Client: What are we starting from, and how does it sit?

Consultant: A nanobody against the YfcL protein from Alteromonadaceae, possibly just one domain of it. Every structure and binding effect here is computed, not measured.

Client: The target is: MCESVNSDVAKQKFDDFVDATQAYLDGVVVYGNDQELFIASYLTGHFSLVGSNALGLDDYSLAALNRYMLESLEKAYANNEVQGQDQVQVSALWQRLFVEADVLA

The starting nanobody is: QVQLVESGGGLVQAGGSLRLSCGASGTIHHIFSMGWYRQASGKQRELVASIFPGGVTRYADSVKGRFTISRDNAKNTVYLQMNSLKPEDTAVYYCKALVIGALDEDDYWGQGTQVTVSS

In silico complex, binder last:
């Protein structure tokens, strides 16, 4: 069934991106300096929450993943959980990682 | 800065095998992915295989089932095992590393190694 096969492929690509991103962020914890560790750890918290909620998504769309991540970060920024320069670095790291989603798709 | 050195290319008969190696040095802990590209004479460079954090891999359709990319983290080396080689696999093979967080460069390339498959 074409829709079932396409759904399995989309889920595998989604899972591959999540796995690669999580593995990369875990590596930053081991090898990064204090600032890199903080930024990566902060992003990991949001990414893990989004990943935990992926089962509730209507589809395994990387575009939806990005939208949810941006919403999660924007709410945290509005609550002043991190300062302005740290906000820029968190958002830049996410954008760089999300660009790789197209490569994995 | 990351430096990449390829080795293992050469001349081989169709149906044969080769293993390419790509050693990485420098600021290697920020490497996100590594991969192999190839460029046949007169053609555009094309992706052959990539390996991502956690061991996620991708292959061009033309090499699936014949080529295997792998990584030895202790040696900071990525390998391309090429089996069942065909004349159309003849090309210069380039190693690429994608670094996230690098100052001015996101991609690093090796100088290439020639693979020639004779019929």
């Amino acid at each position: 069934m074409c829709e079932s096969v396409n759904s399995d492929v989309a889920k595998q690509k989604f899972d591959d991106f999540v796995d690669a991103t999580q593995a990369y962020l875990d590596g930053v914890v081991v090898y990064g300096n204090d600032q890199e560790l903080f930024i990566a750890s902060y992003l990991t918290g949001h990414f893990s929450l989004v990943g935990s909620n992926a089962l509730g998504l209507d589809d395994y769309s990387l575009a939806a993943l990005n939208r949810y991540m941006l919403e999660s970060l924007e709410k945290a920024y509005a609550n002043n959980e991190v300062q302005g320069q740290d906000q820029v670095q968190v958002s830049a790291l996410w954008q760089r990682l999300f660009v790789e989603a197209d490569v994995l798709a | 800065q990351v430096q990449l050195v390829e080795s293992g290319g050469g001349l081989v008969q169709a149906g044969g095998s080769l293993r390419l190696s790509c050693g990485a040095s420098g600021t290697i802990h920020h490497i996100f992915s590594m991969g192999w590209y190839r460029q046949a004479s007169g053609k555009q460079r094309e992706l052959v295989a990539s390996i991502f954090p956690g061991g996620v891999t991708r292959y061009a359709d033309s090499v699936k089932g014949r080529f295997t990319i792998s990584r030895d983290n202790a040696k900071n080396t990525v390998y391309l095992q090429m089996n069942s080689l065909k004349p159309e696999d003849t090309a210069v093979y380039y190693c690429k590393a994608l670094v996230i967080g690098a100052l001015d460069e996101d991609d690093y390339w090796g100088q290439g190694t020639q693979v020639t498959v004779s019929s």

Consultant: Numbering is sequential along each chain, with no antibody scheme. The nanobody meets a largely helical surface. In CDR1, H29 rests on target Y31, H30 hydrogen-bonds to target E36, and F32 lies against target Y24, L97 and E100. CDR2 reaches target D16, A20, A23, Y24, V103 and L104, while CDR3 covers target Y24, R96, L97 and E100.

Client: The first trial is R58V/I100S/D106L. Binder R58 salt-bridges to target D16 and hydrogen-bonds to target L104's backbone. I100 packs against target Y24, R96 and L97, and D106 has no lasting contact.

Consultant: It underperforms badly in silico, with no reliable pose. Losing a salt bridge and a hydrophobic anchor together may be responsible.

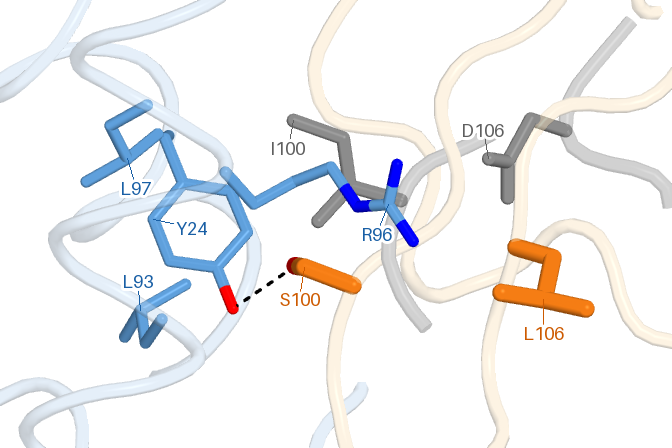
I100S and D106L near target Y24, R96 and L97, with old side chains gray, new ones orange and target residues blue. Dashes in these pictures mark polar contacts in a single prediction; the text goes by what most predictions agree on, which may be fewer bonds.

Client: What about F52M/L98H/I100S? Besides I100, it replaces binder F52, which rests on target V103 and L104, and L98, which leans on target E100.

Consultant: The calculation strongly disfavors it and cannot place the nanobody with confidence. Serine at 100 again removes nonpolar bulk, but the other substitutions could matter as much.

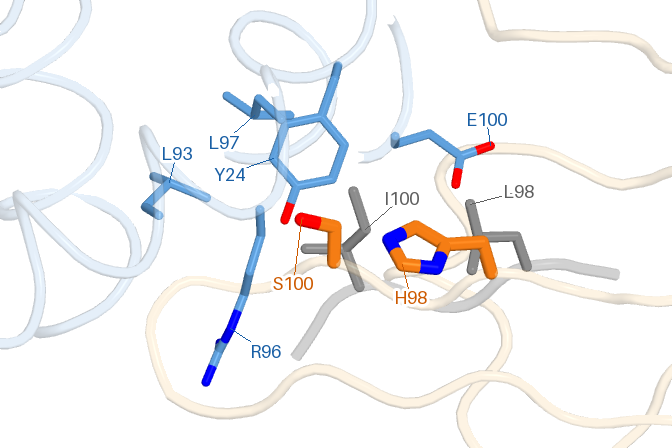
I100S and L98H near target Y24, L97 and E100.

Client: And P53T/R58Y/G101Y? Binder P53 sits against target A20, A23 and Y24, R58 pairs with target D16, and G101 grazes target R96.

Consultant: Predicted binding is severely impaired, and no dependable pose emerges. Tyrosine cannot form the salt bridge, which is one possible cause.

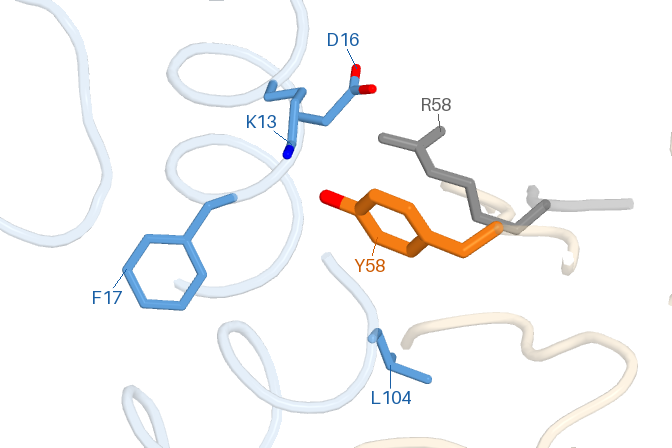
R58Y near target D16 and L104.

Client: How does G54L/V56K/I100V fare? Binder G54 brushes target A23, V56 touches target D16, and I100 lies on target Y24 and L97.

Consultant: Far below the start in silico, without a trustworthy pose. Valine is a modest trim, but replacing glycine might also strain CDR2.

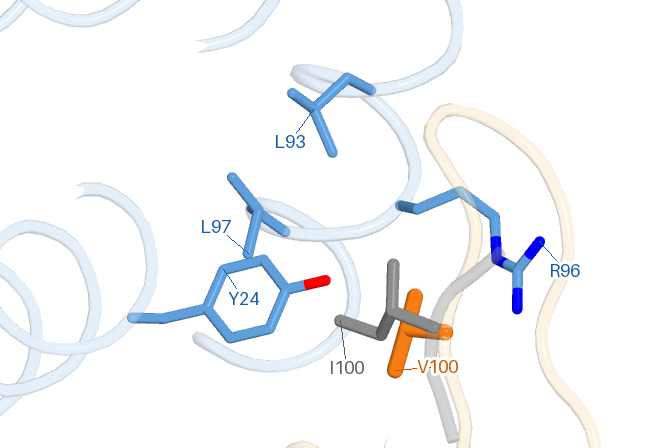
I100V, laid onto the earlier design's pose, near target Y24, R96 and L97.

Client: Next is F32M/F52L/P53H. These binder residues cover target Y24, L97 and E100, then V103 and L104, then A20, A23 and Y24.

Consultant: It is heavily disfavored by the calculation, and its placement is uncertain. Reshaping three packing residues at once probably spoils the fit.

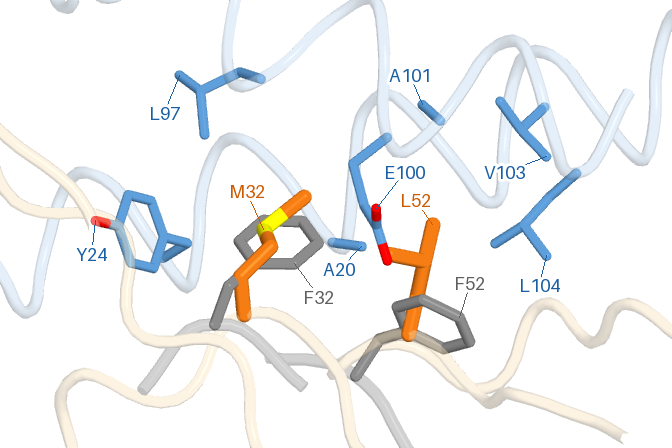
F32M and F52L near target Y24, L97, V103 and L104.

Client: What of F32Y/R58L/L98Q? Binder F32 and L98 both contact target E100, and R58 holds target D16 and L104.

Consultant: This too underperforms greatly in silico, giving no credible pose. It adds polarity at two packing positions and removes a charge, any of which might hurt.

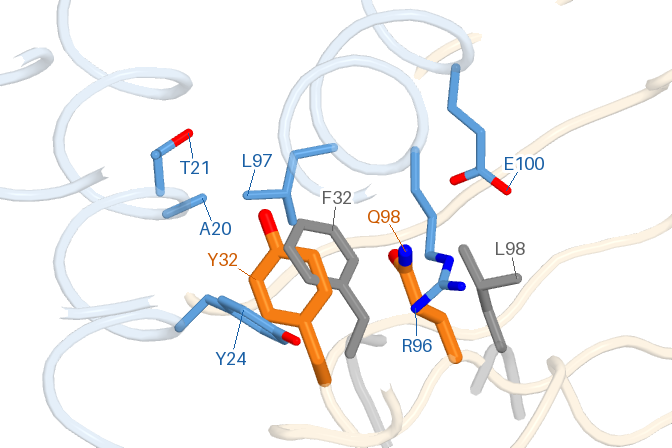
F32Y and L98Q near target Y24, L97 and E100.

Client: Then F52W/R58S/L98I, where binder F52 and R58 flank target L104, and L98 meets target E100?

Consultant: It is predicted to impair binding, and the pose shifts. W52 now lies against target F17, A20, L97 and E100, hydrogen-bonding to the last. S58 bonds to target E100's backbone, and I98 touches target R96 and E100. The new contacts apparently fail to repay losing the salt bridge and binder P53's packing on target A20 and Y24.

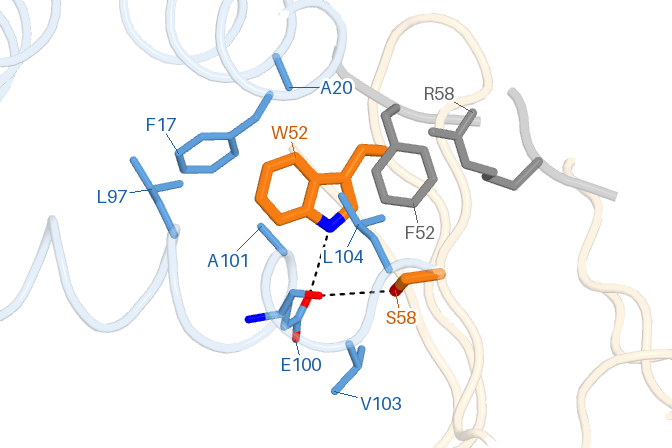
F52W and R58S near target F17, A20, E100 and L104.

Client: And G54N/L98F/G101D? The two binder glycines only skim target A23 and R96, while L98 rests on target E100.

Consultant: The calculation disfavors it sharply, leaving no reliable pose. The lightly contacting glycines offer little explanation, though phenylalanine may be too bulky at 98.

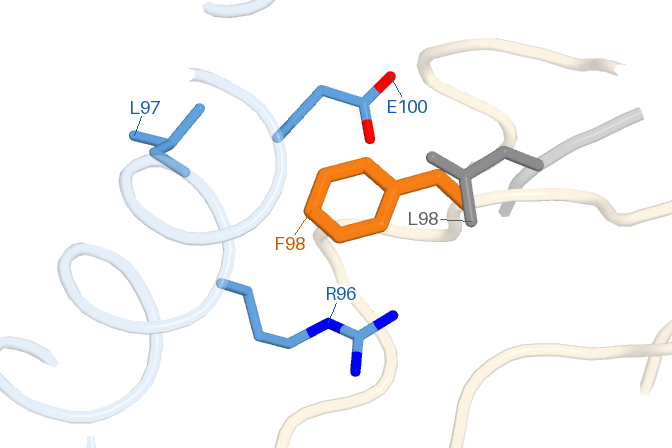
L98F near target R96, L97 and E100.

Client: What happens with R58K/A102L/E105R? Binder R58 pairs with target D16, and neither A102 nor E105 in CDR3 has a steady contact.

Consultant: It outperforms the start by a wide margin in silico and becomes the running best. K58 keeps the salt bridge and the bond to target L104's backbone. L102 nestles against target Q35, E36, I39 and Q89, and its backbone bonds to target R96. R105 salt-bridges to target E100. Extra burial and a complementary charge probably both help, though their shares are unknown.

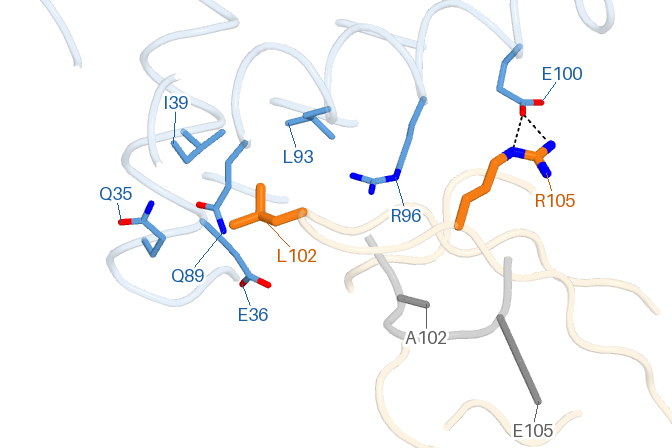
A102L and E105R near target I39, Q89, R96 and E100, with the old binder laid onto the new pose.

Client: On that design, what about H30F/K58V/G101F? Binder H30 hydrogen-bonds to target E36, K58 pairs with target D16, and G101's backbone bonds to target R96.

Consultant: It underperforms the running best in silico. F30 lies against target V28, G32 and E36, V58 retains only packing on target L104, and F101 keeps the backbone bond. Nonpolar contact seems a poor exchange for the lost polar links.

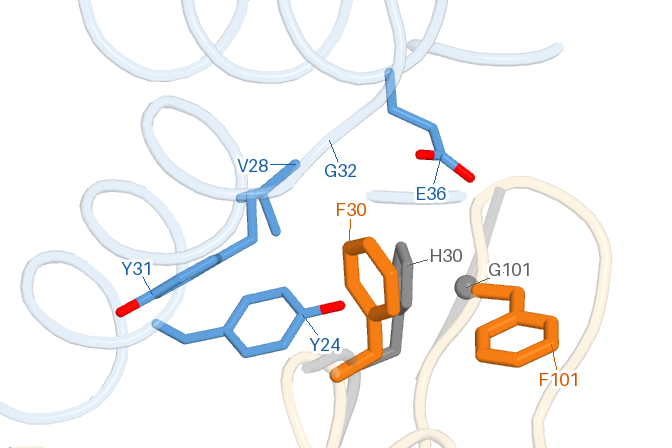
H30F and G101F near target V28, G32 and E36.

Client: And H30N/L103D/D104S? Binder H30 bonds to and packs against target E36, binder L103's backbone bonds to target R96, and D104 hardly reaches that arginine.

Consultant: The calculation favors it, making it the running best. N30 keeps its hydrogen bond, D103 adds one to target Q89, and S104 stays marginal. Binder H29 also gains target G32 and E36, and F32 gains target A20. The smaller asparagine may let CDR1 settle closer.

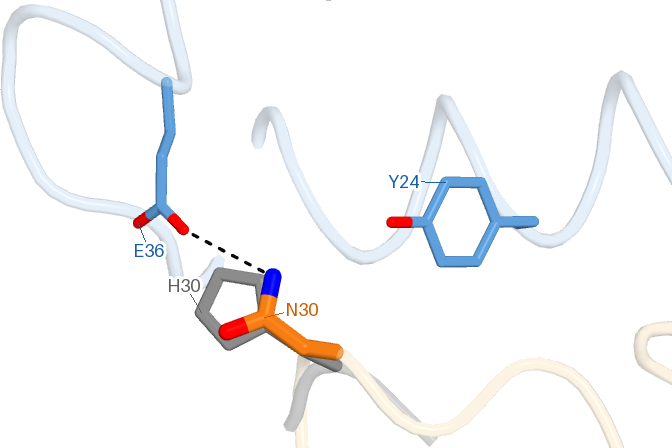
H30N near target Y24 and E36.

Client: How about I100Y/G101N/R105E? Binder I100 packs against target Y24, R96 and L97, G101's backbone bonds to target R96, and R105 pairs with target E100.

Consultant: Predicted binding is greatly impaired. Y100 packs similarly but trades a backbone bond to target Y24 for a bond to target R96's backbone, and N101 keeps its bond. The salt bridges at binder 105 and 58 both disappear. Returning an acid near target E100 is a plausible culprit, as is tyrosine's bulk.

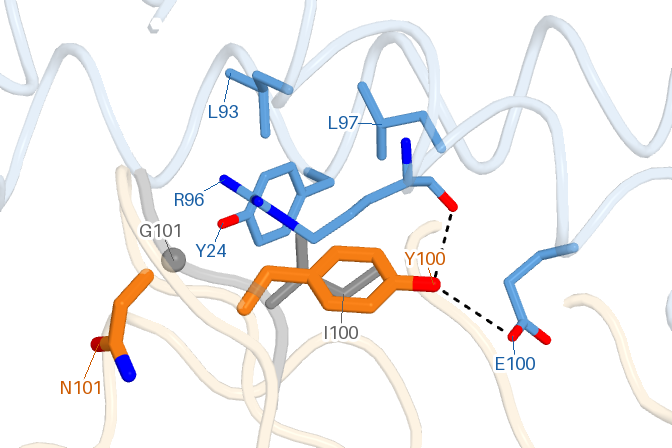
I100Y and G101N near target Y24, R96, L97 and E100.

Client: Next, P53S/G101T/D103Q. Binder P53 touches target A20, A23 and Y24. G101 and D103 bond to target R96 through their backbones, and D103 also bonds to target Q89.

Consultant: It outperforms the running best in silico and takes its place. S53 keeps target A23 and Y24, and both backbone bonds persist, but the bond to target Q89 goes. The contacts don't explain the gain.

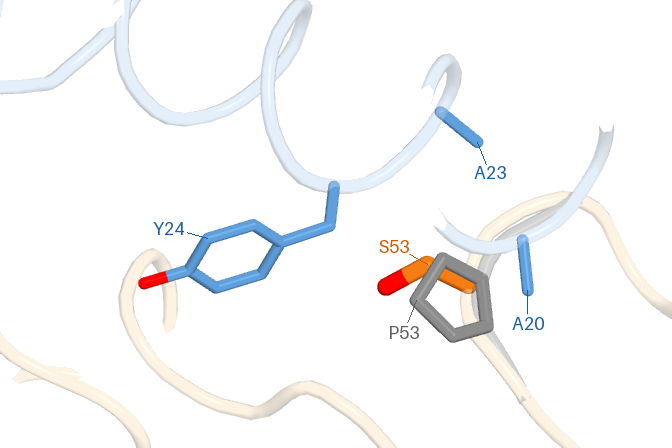
P53S near target A20, A23 and Y24.

Client: What about N30Y/S53V/T101E? Binder N30 bonds to target E36, S53 rests on target A23 and Y24, and T101's backbone bonds to target R96.

Consultant: It is disfavored by the calculation. Y30 keeps the bond and adds packing on target V28, and V53 packs as before. However, E101 loses its backbone bond and sits near target E36, while binder H29 loses target G32 and E36. Charge repulsion and crowding in CDR1 are likely contributors.

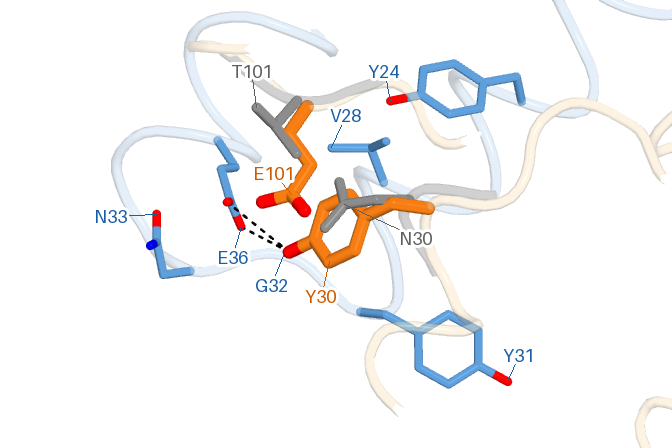
N30Y and T101E near target V28, G32 and E36.

Client: And F32L/F52Y/R105K? Binder F32 spans target A20, Y24, L97 and E100, F52 covers target V103 and L104, and R105 pairs with target E100.

Consultant: Predicted binding is essentially unchanged, so the running best stays. L32 keeps target Y24 and E100, Y52 touches target A20 and L104, and K105 preserves the salt bridge. Retaining each position's general chemistry seems sufficient here.

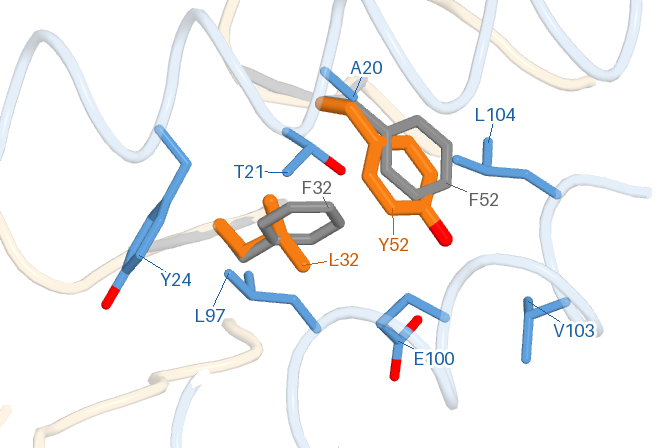
F32L and F52Y near target A20, Y24, E100 and L104.

Client: What does N30K/L98F/S104G do? Binder N30 bonds to target E36, L98 leans on target E100, and S104 just grazes target R96.

Consultant: It underperforms markedly in silico. K30 forms a salt bridge with target E36, and the other two keep their contacts. Yet binder H29 loses target G32 and E36, and Q103 loses its bond to target R96. The larger side chains may displace their neighbors, outweighing the new charge pair.

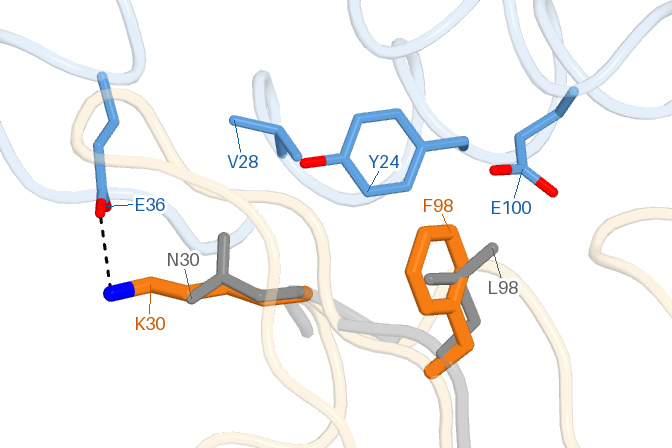
N30K and L98F near target E36 and E100.

Client: Which design is best overall?

Consultant: The one carrying H30N/P53S/R58K/G101T/A102L/L103Q/D104S/E105R. It far outperforms the start in silico, with a confidently predicted interface.

Its sequence is: QVQLVESGGGLVQAGGSLRLSCGASGTIHNIFSMGWYRQASGKQRELVASIFSGGVTKYADSVKGRFTISRDNAKNTVYLQMNSLKPEDTAVYYCKALVITLQSRDDYWGQGTQVTVSS

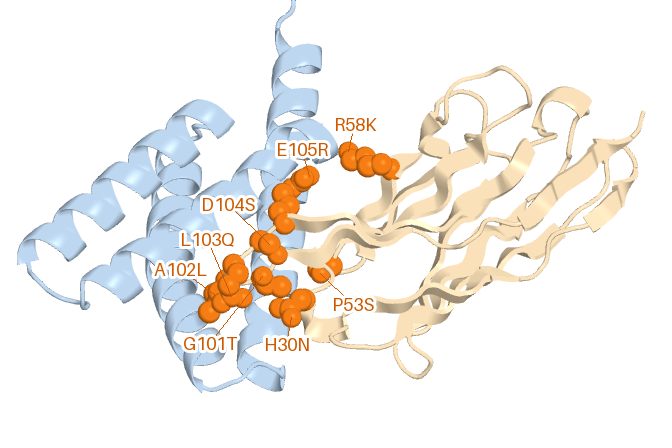
The final complex, with the target pale blue, the binder pale orange and side chains that differ from the start as orange spheres.

Client: So what does this target want from a binder?

Consultant: The predictions favor a nonpolar core edged with positive charges, although every trial combines substitutions, so single effects are inferred. Binder I100 and a hydrophobic residue at 32 cover target Y24 and its neighbors. An aromatic ring at 52 meets target L104, leucine at 98 rests on target E100, and leucine at 102 reaches target I39. Lysine or arginine at 58 and 105 pairs with target D16 and E100, respectively. A compact hydrogen-bonding residue at 30 suits target E36, and the backbone of binder 101 to 103 holds target R96.

The predictions argue against removing those positive charges, placing acids at binder 101 or 105, enlarging 30 or 98, and replacing I100, which is only ever changed in trials that fare far worse.